# Mutating a minibinder against a cellobiose-specific PTS IIB component

The surface covered by this 80-residue minibinder was a patchwork of loops and helices, with exposed methionines and aromatic rings, backbone available for hydrogen bonding, and a few charges. It belonged to the cellobiose-specific IIB component of a Bacillaceae phosphotransferase system (PTS).

Target sequence: MKRILLACSAGMSTSMVVSKMKKAAETLGEEYYIYAIPEGAIEEELQAHHDEVVVIMLGPQVRFARRATEKRAAPYGIPVDVMDVRLYGTADGEKLLQKALQLAKQRQ

Starting binder: MRRRRRRRLRRRLFRRFLRVYRRLLRLIRRSRSDSSHEPGLFAFHDFLAVLRQFLSGSMSLERVAGFLEYYEEWLRIFEN

Predicted starting complex, target first:
């Protein structure tokens, strides 16, 4: 199963974003494992699941980690982006999912 | 980083936290008088968790600054 990896500082906002993205994925009829981990856990997660991870979406509160995350993901060809503050703040799961899938397609 | 510069940075970050705290609290008070669903409550709870980590010293100042930049940008978007 393809994985959409969110990396944030975990919290109520992140849980809401995951829930809304899952709902949007159901509407598209596509199966994705959408989940969030702490930003510091990315390296271990990629070691275990890089075959399945198709995109990494960083929460805006951990945007400082973008370059390091790109370096860690580069050997696996996994794209990395920072979620837009407005979309994250409103938990716009549909647009966030669309951006995640767009990035995943670009890295084929 | 030298100890003196680190203490000045920490004090500046604390003042920014206080300003964000007051702005978030005002936003939440306004939304409680309205029946609409407001994301401000989630932002406030998440912010309090970050503030506790900052005060306890369990979070690097780089991460603290990153969180503050996020909340300041969030407020610029949603405060009005």
């Amino acid at each position: 199963m393809k994985r959409i990896l969110l990396a944030c500082s975990a919290g109520m906002s992140t849980s809401m974003v995951v829930s809304k993205m899952k709902k949007a994925a159901e509407t598209l009829g596509e199966e994705y494992y959408i989940y969030a981990i702490p930003e510091g856990a990315i390296e271990e997660e990629l070691q275990a699941h890089h075959d399945e991870v198709v995109v990494i979406m960083l929460g805006p509160q951990v945007r400082f980690a973008r370059r390091a995350t790109e370096k860690r993901a580069a050997p696996y060809g996994i794209p990395v982006d920072v979620m837009d503050v407005r979309l994250y703040g409103t938990a716009d799961g549909e647009k966030l999912l669309q951006k995640a899938l767009q990035l995943a397609k670009q890295r084929q | 980083m030298r100890r003196r510069r680190r203490r000045r940075l920490r004090r500046r970050l604390f003042r920014r936290f206080l300003r964000v705290y007051r702005r978030l609290l005002r936003l939440i008070r306004r939304s409680r008088s309205d029946s609409s669903h407001e994301p401000g409550l989630f932002a406030f709870h998440d912010f309090l968790a970050v503030l506790r980590q900052f005060l306890s010293g369990s979070m690097s100042l780089e991460r603290v600054a990153g969180f503050l930049e996020y909340y300041e940008e969030w407020l610029r978007i949603f405060e009005n």

All structures here were modeled, so every effect on binding is a prediction, not a measurement. Each mutant was built on and compared with the reference, meaning the best design up to that point. Mutations always refer to the binder.

## Mutant 1

Arg63 to Gly with Phe78 to Val, both in helix 3, was predicted to be severely damaging. No reliable pose emerged. Binder Arg63 had formed a salt bridge with target Glu39 and leaned on Phe64, while Phe78 had covered target Arg86, Gly89 and Thr90. Either truncation could have been responsible.

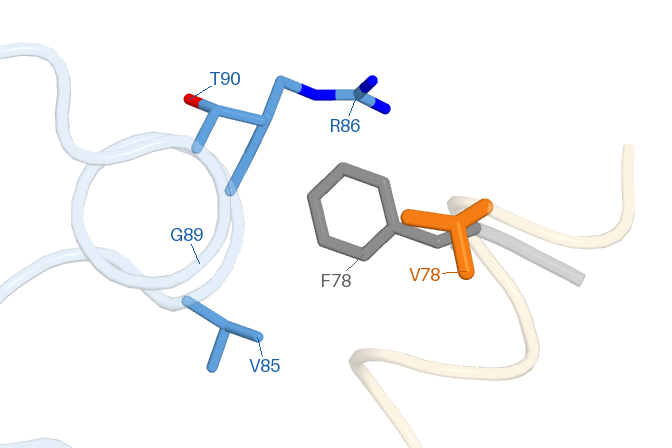
Phe78 to Val near target Val85, Arg86, Gly89 and Thr90, with the old side chain gray, the new one orange and target residues blue. In every panel, a dashed line is a polar contact in that particular model; a bond that most other predictions lack is treated as absent in the text.

## Mutant 2

Glu62 to Trp, Arg63 to Met and Ile77 to Gln came out far behind in the prediction. The complex could not be modeled confidently. Glu62 had made no lasting contact, but methionine could not keep the bridge to target Glu39, and glutamine put a polar group where Ile77 had met target Val85 and Arg86.

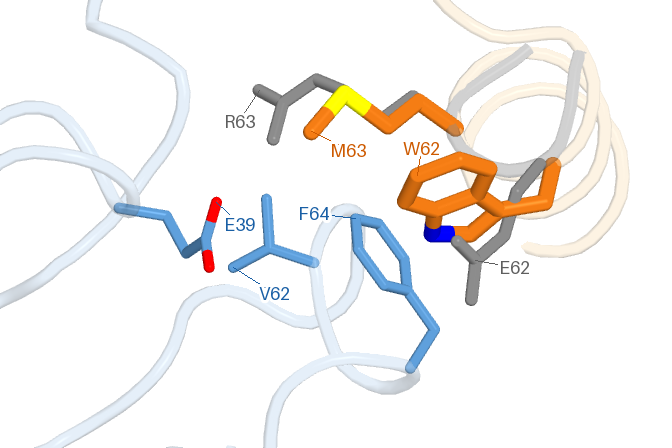
Arg63 to Met and Glu62 to Trp, laid onto the earlier pose, with target Glu39, Val62 and Phe64.

## Mutant 3

Gly66 to His, Tyr70 to Phe and Trp74 to Phe were together computed to be favorable, giving a new reference. His66 rested on target Phe64, which glycine had only grazed. Phe70 kept target Pro60 and Gln61 but lost Val85 and Tyr88, and position 74 remained marginal. The added side chain at 66 may have helped, though it was never tested alone.

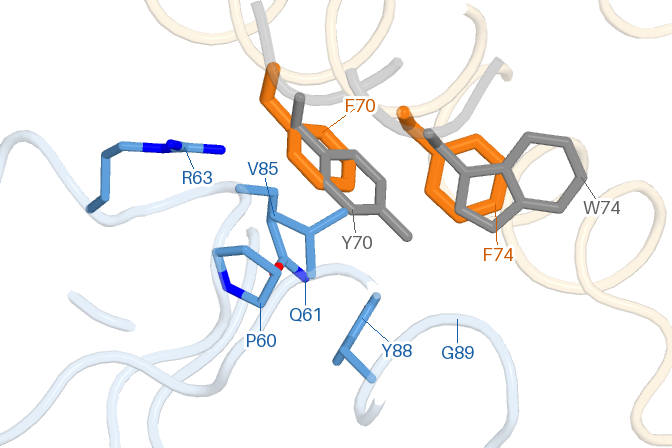
Tyr70 to Phe and Trp74 to Phe among target Pro60, Gln61, Val85, Tyr88 and Gly89.

## Mutant 4

Phe67 to Arg plus Glu73 to Lys was predicted to weaken binding drastically. No dependable pose was found. Phe67 had lain against target Ser9, Gln61, Val62 and Phe64, and Glu73 had paired with target Arg63. Two new positive charges near that arginine plausibly caused repulsion.

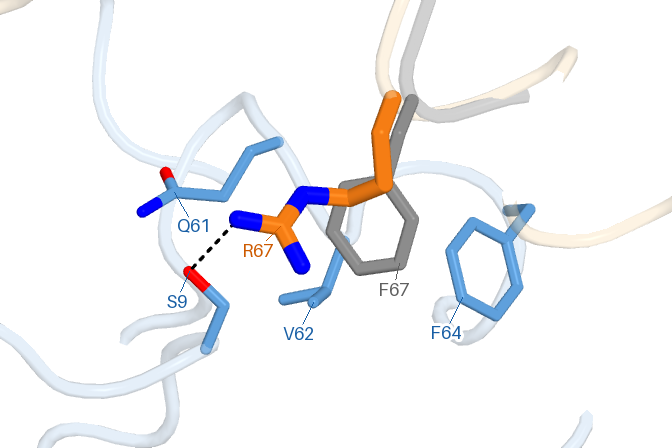
Phe67 to Arg beside target Ser9, Gln61, Val62 and Phe64.

## Mutant 5

In helix 2, Pro39 to Met and Phe42 to Ala came out ahead in the prediction and were carried forward. Proline had touched only target Gly89, whereas Met39 also reached Ser13, Met16 and Tyr88. Position 42 traded target Met16, Val17 and Tyr88 for Met12 and Ser13.

The pose shifted, and binder Asp46 gained hydrogen bonds to the backbone of target Met12 and Ser13. Removing the bulky ring may have let the helix settle against this segment.

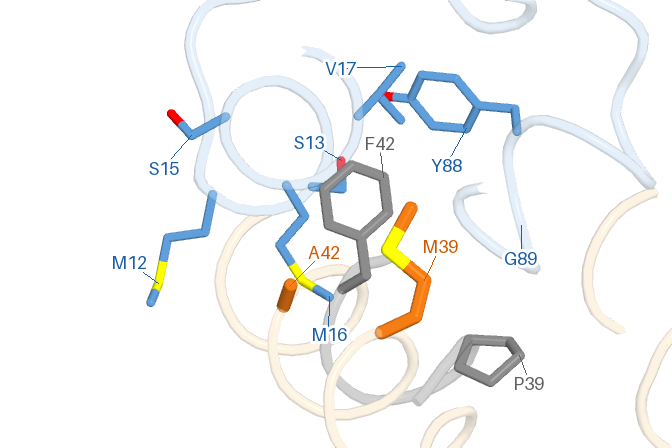
Phe42 to Ala and Pro39 to Met near target Met12, Ser13, Met16, Tyr88 and Gly89.

## Mutant 6

Met39 to Gln with Ala43 to Ile was predicted to strengthen binding greatly, and this became the reference. Gln39 kept much of methionine's packing while hydrogen-bonding to the backbone of target Ser13 and Tyr88, a job suited to an amide that both donates and accepts. Ile43 reached target Tyr88, where alanine had merely brushed Ser13. Binder Ser36 also picked up target Thr90.

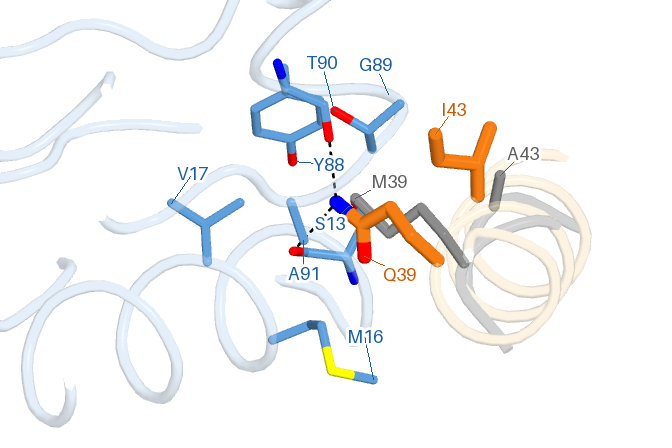
Met39 to Gln and Ala43 to Ile with target Ser13, Met16, Tyr88, Gly89, Thr90 and Ala91.

## Mutant 7

Gln39 to Met, Gly40 to Phe and Glu73 to Asp were predicted to be tolerated, leaving the reference unchanged. Position 39 lost its hydrogen bonds but stayed well packed, Phe40 skimmed target Gly89, and Asp73 kept the bridge to target Arg63. Either those hydrogen bonds were dispensable or another mutation compensated.

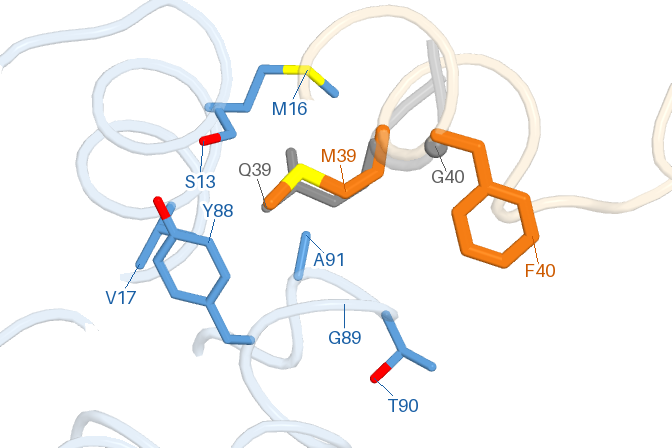
Gln39 to Met and Gly40 to Phe near target Ser13, Met16, Tyr88 and Gly89.

## Mutant 8

The prediction put Gly40 to Phe with Phe67 to Ile ahead, making it the next reference. The contacts did not readily explain why. Phe40 only grazed target Gly89, and Ile67 gave up the ring's packing against target Ser9 and Gln61. Binder Phe70 did gain target Val85, and replacing a glycine may have steadied helix 2.

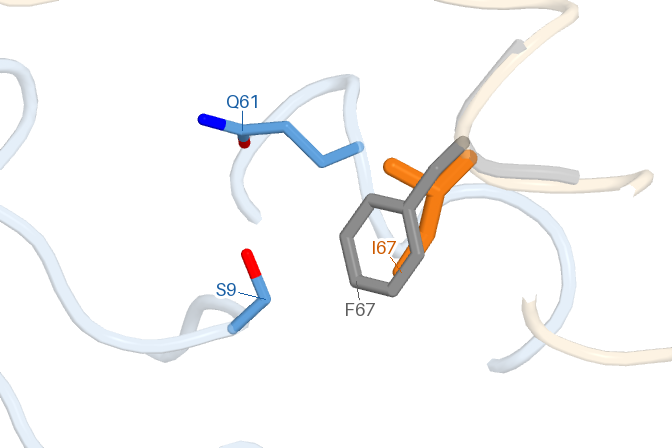
Phe67 to Ile beside target Ser9 and Gln61.

## Mutant 9

Glu38 to Asp and Ile67 to Tyr were computed to be roughly neutral and were not kept. Position 38 still hardly reached target Met16. Tyr67 restored packing against target Ser9 and Gln61, which suggested that this contact counted for little.

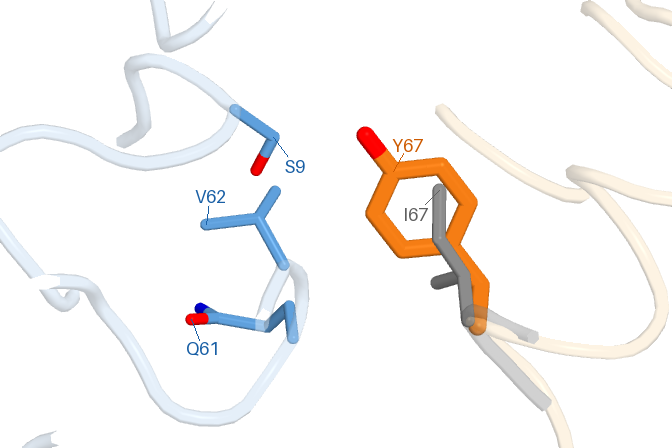
Ile67 to Tyr beside target Ser9, Gln61 and Val62.

## Mutant 10

His45 to Arg with Phe74 to Lys was computed to be highly unfavorable. The binder could no longer be placed with confidence. His45 had rested on target Met12 and Phe74 on Gly89, and long, charged side chains probably suited one or both of these uncharged spots poorly.

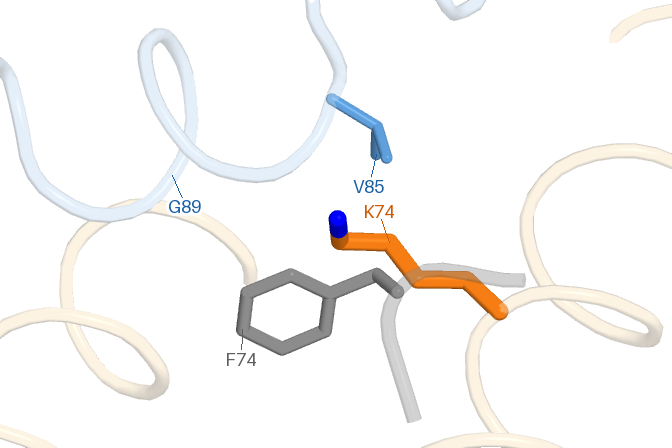
Phe74 to Lys near target Val85 and Gly89.

## Mutant 11

His45 to Tyr and Phe70 to Leu were predicted to weaken binding. Tyr45 still met target Met12, but Leu70 held only Pro60, where the ring had also spanned Gln61, Val85 and Tyr88. Binder Arg63 lost its bridge to target Glu39 too. Leucine seemed too small for this site.

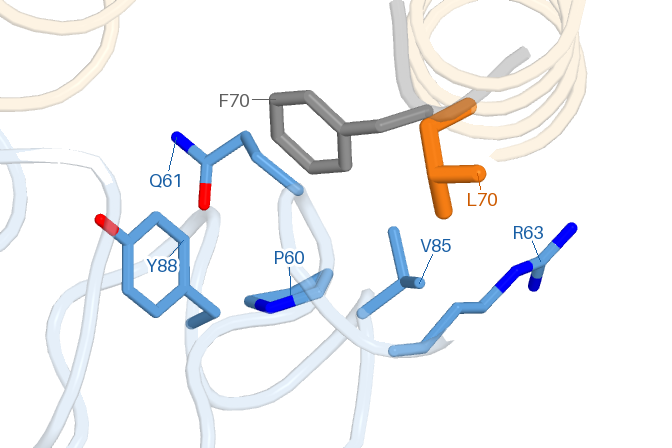
Phe70 to Leu among target Pro60, Gln61, Arg63, Val85 and Tyr88.

## Mutant 12

Ala42 to Ser alongside Phe70 to Leu fell far behind in the prediction. Ser42 kept target Met12 and Ser13, while Leu70 again missed Tyr88. The contact changes were modest for so large a drop, although a hydroxyl pressed against Met12 might have been costly to strip of water.

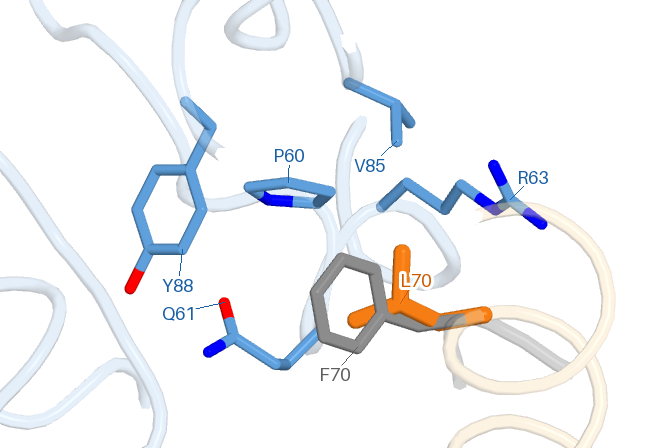
Phe70 to Leu with target Pro60, Gln61, Arg63, Val85 and Tyr88.

## Mutant 13

Glu38 to Lys with Asp46 to His was computed to be unfavorable. Lys38 gained packing on target Met16. Asp46, however, had accepted hydrogen bonds from the backbone of target Met12 and Ser13 and also bonded to the Ser13 side chain. His46 exchanged these for a hydrogen bond to target Ser9 and contact with Gln61. A compact carboxylate likely fitted those backbone NH groups better.

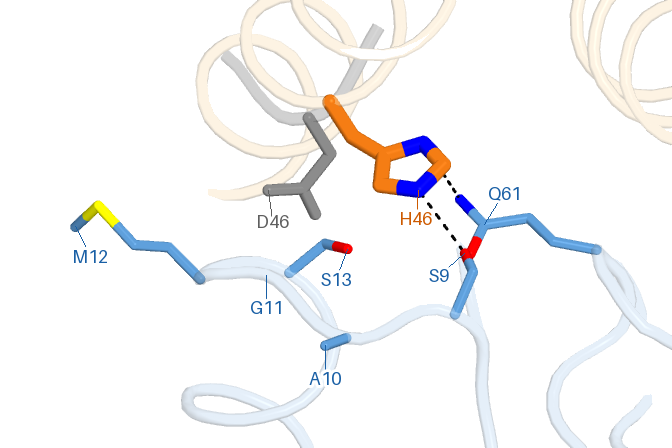
Asp46 to His beside target Ser9, Gly11, Met12, Ser13 and Gln61.

## Mutant 14

His45 to Phe and Glu73 to Asp were predicted to be tolerated, without displacing the reference. One ring replaced another on target Met12, and the shorter acid still paired with target Arg63, though it no longer touched Val85.

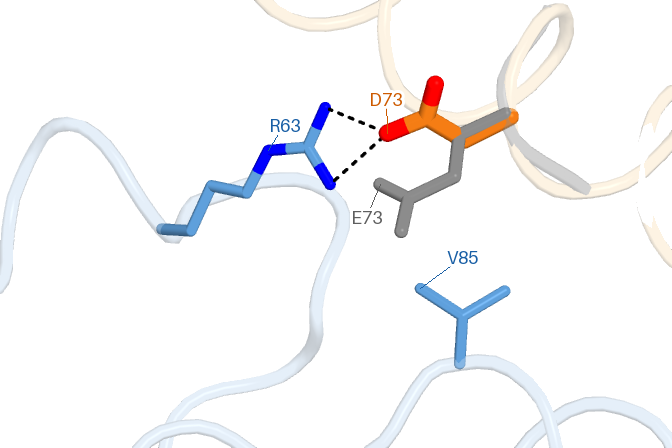
Glu73 to Asp near target Arg63 and Val85.

## Mutant 15

Gln39 to Ile plus Ile43 to Phe was predicted to be damaging. Ile39 stayed packed but lost both backbone hydrogen bonds, and Phe43 spread from target Tyr88 onto Ser13 and Gly89. Since methionine had been tolerated at 39 in mutant 7, isoleucine's branching or crowding by the new ring may have mattered more than the missing bonds.

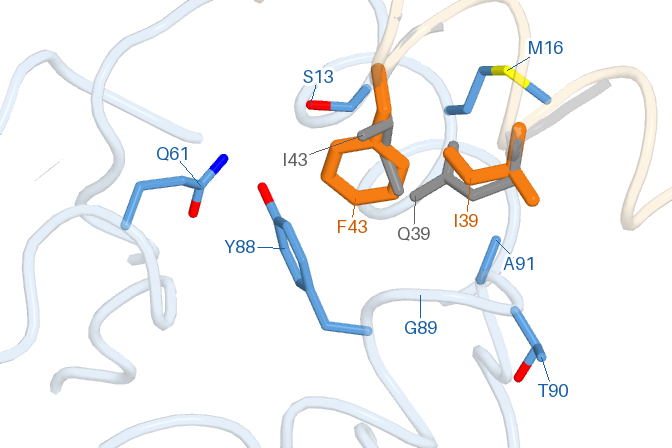
Gln39 to Ile and Ile43 to Phe near target Ser13, Met16, Tyr88 and Gly89.

## Mutant 16

Gln39 to Glu, Ala42 to Leu and Phe70 to Ile were computed to be very unfavorable. No trustworthy pose remained. Glutamate could not donate a hydrogen bond as Gln39 could, leucine added bulk against target Met12 and Ser13, and position 70 lost its ring. Any of these could have contributed.

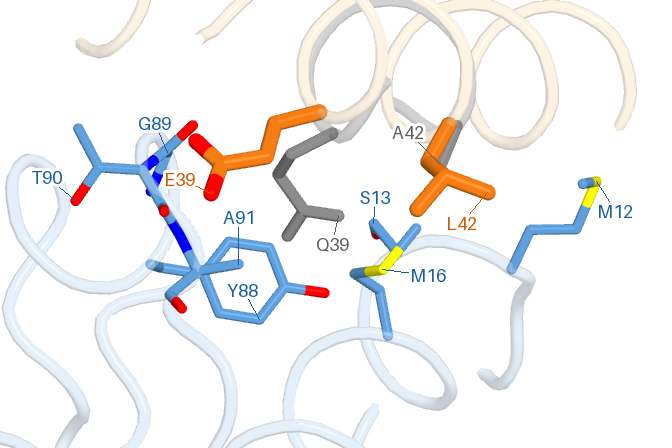
Gln39 to Glu and Ala42 to Leu, laid onto the earlier pose, with target Met12, Ser13, Met16 and Tyr88.

## Mutant 17

Glu38 to Val with Glu73 to Pro came out level in the prediction, so the reference stayed. Val38 settled onto target Met16, while Pro73 abandoned the bridge to target Arg63. That bridge was apparently not essential, although the new packing may have offset its loss.

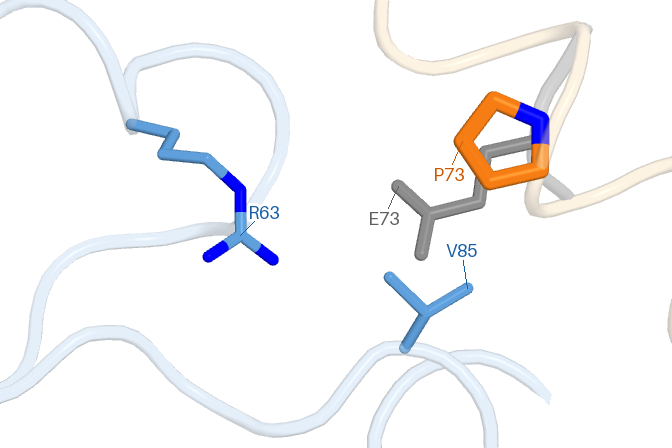
Glu73 to Pro near target Arg63 and Val85.

## What the predictions favored

Mutant 8 was the best design overall, with a confidently modeled interface and a prediction far ahead of the start. It carried Gln39, Phe40, Ala42, Ile43, His66, Ile67, Phe70 and Phe74.

Final binder: MRRRRRRRLRRRLFRRFLRVYRRLLRLIRRSRSDSSHEQFLAIFHDFLAVLRQFLSGSMSLERVAHILEFYEEFLRIFEN

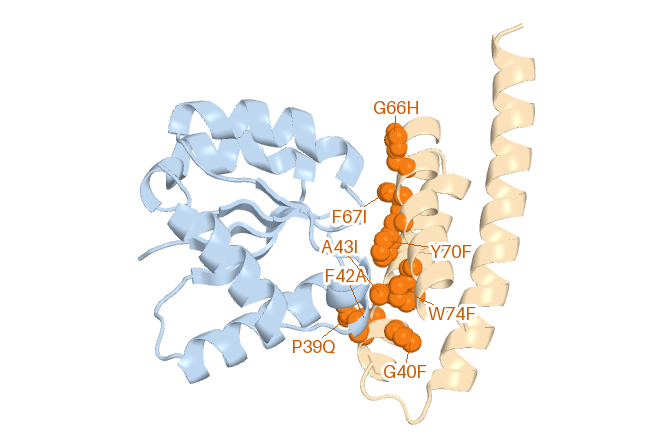
The final complex, with the target pale blue, the binder pale orange and side chains that differ from the start as orange spheres.

Mutations always came in groups, so these preferences were inferred. On binder helix 2, the predictions favored Asp46 against the target's Gly11 to Ser13 segment, a small nonpolar Ala42, and Ile43 on target Tyr88. Position 39 suited an unbranched, neutral side chain, preferably glutamine, between target Ser13 and Tyr88. Position 45 accepted histidine or phenylalanine over target Met12.

On helix 3, they favored an aromatic ring at 70 across target Pro60, Gln61, Val85 and Tyr88, with Arg63 facing target Glu39 and His66 on target Phe64. Hydrophobic residues at 74, 77 and 78 covered the target's Val85 to Thr90 stretch.

Positions 38, 67 and 73 allowed some variety. The changes to avoid, on these predictions, were new positive charges at 45, 67, 73 or 74, an aliphatic residue at 70, and loss of binder Asp46 or Arg63.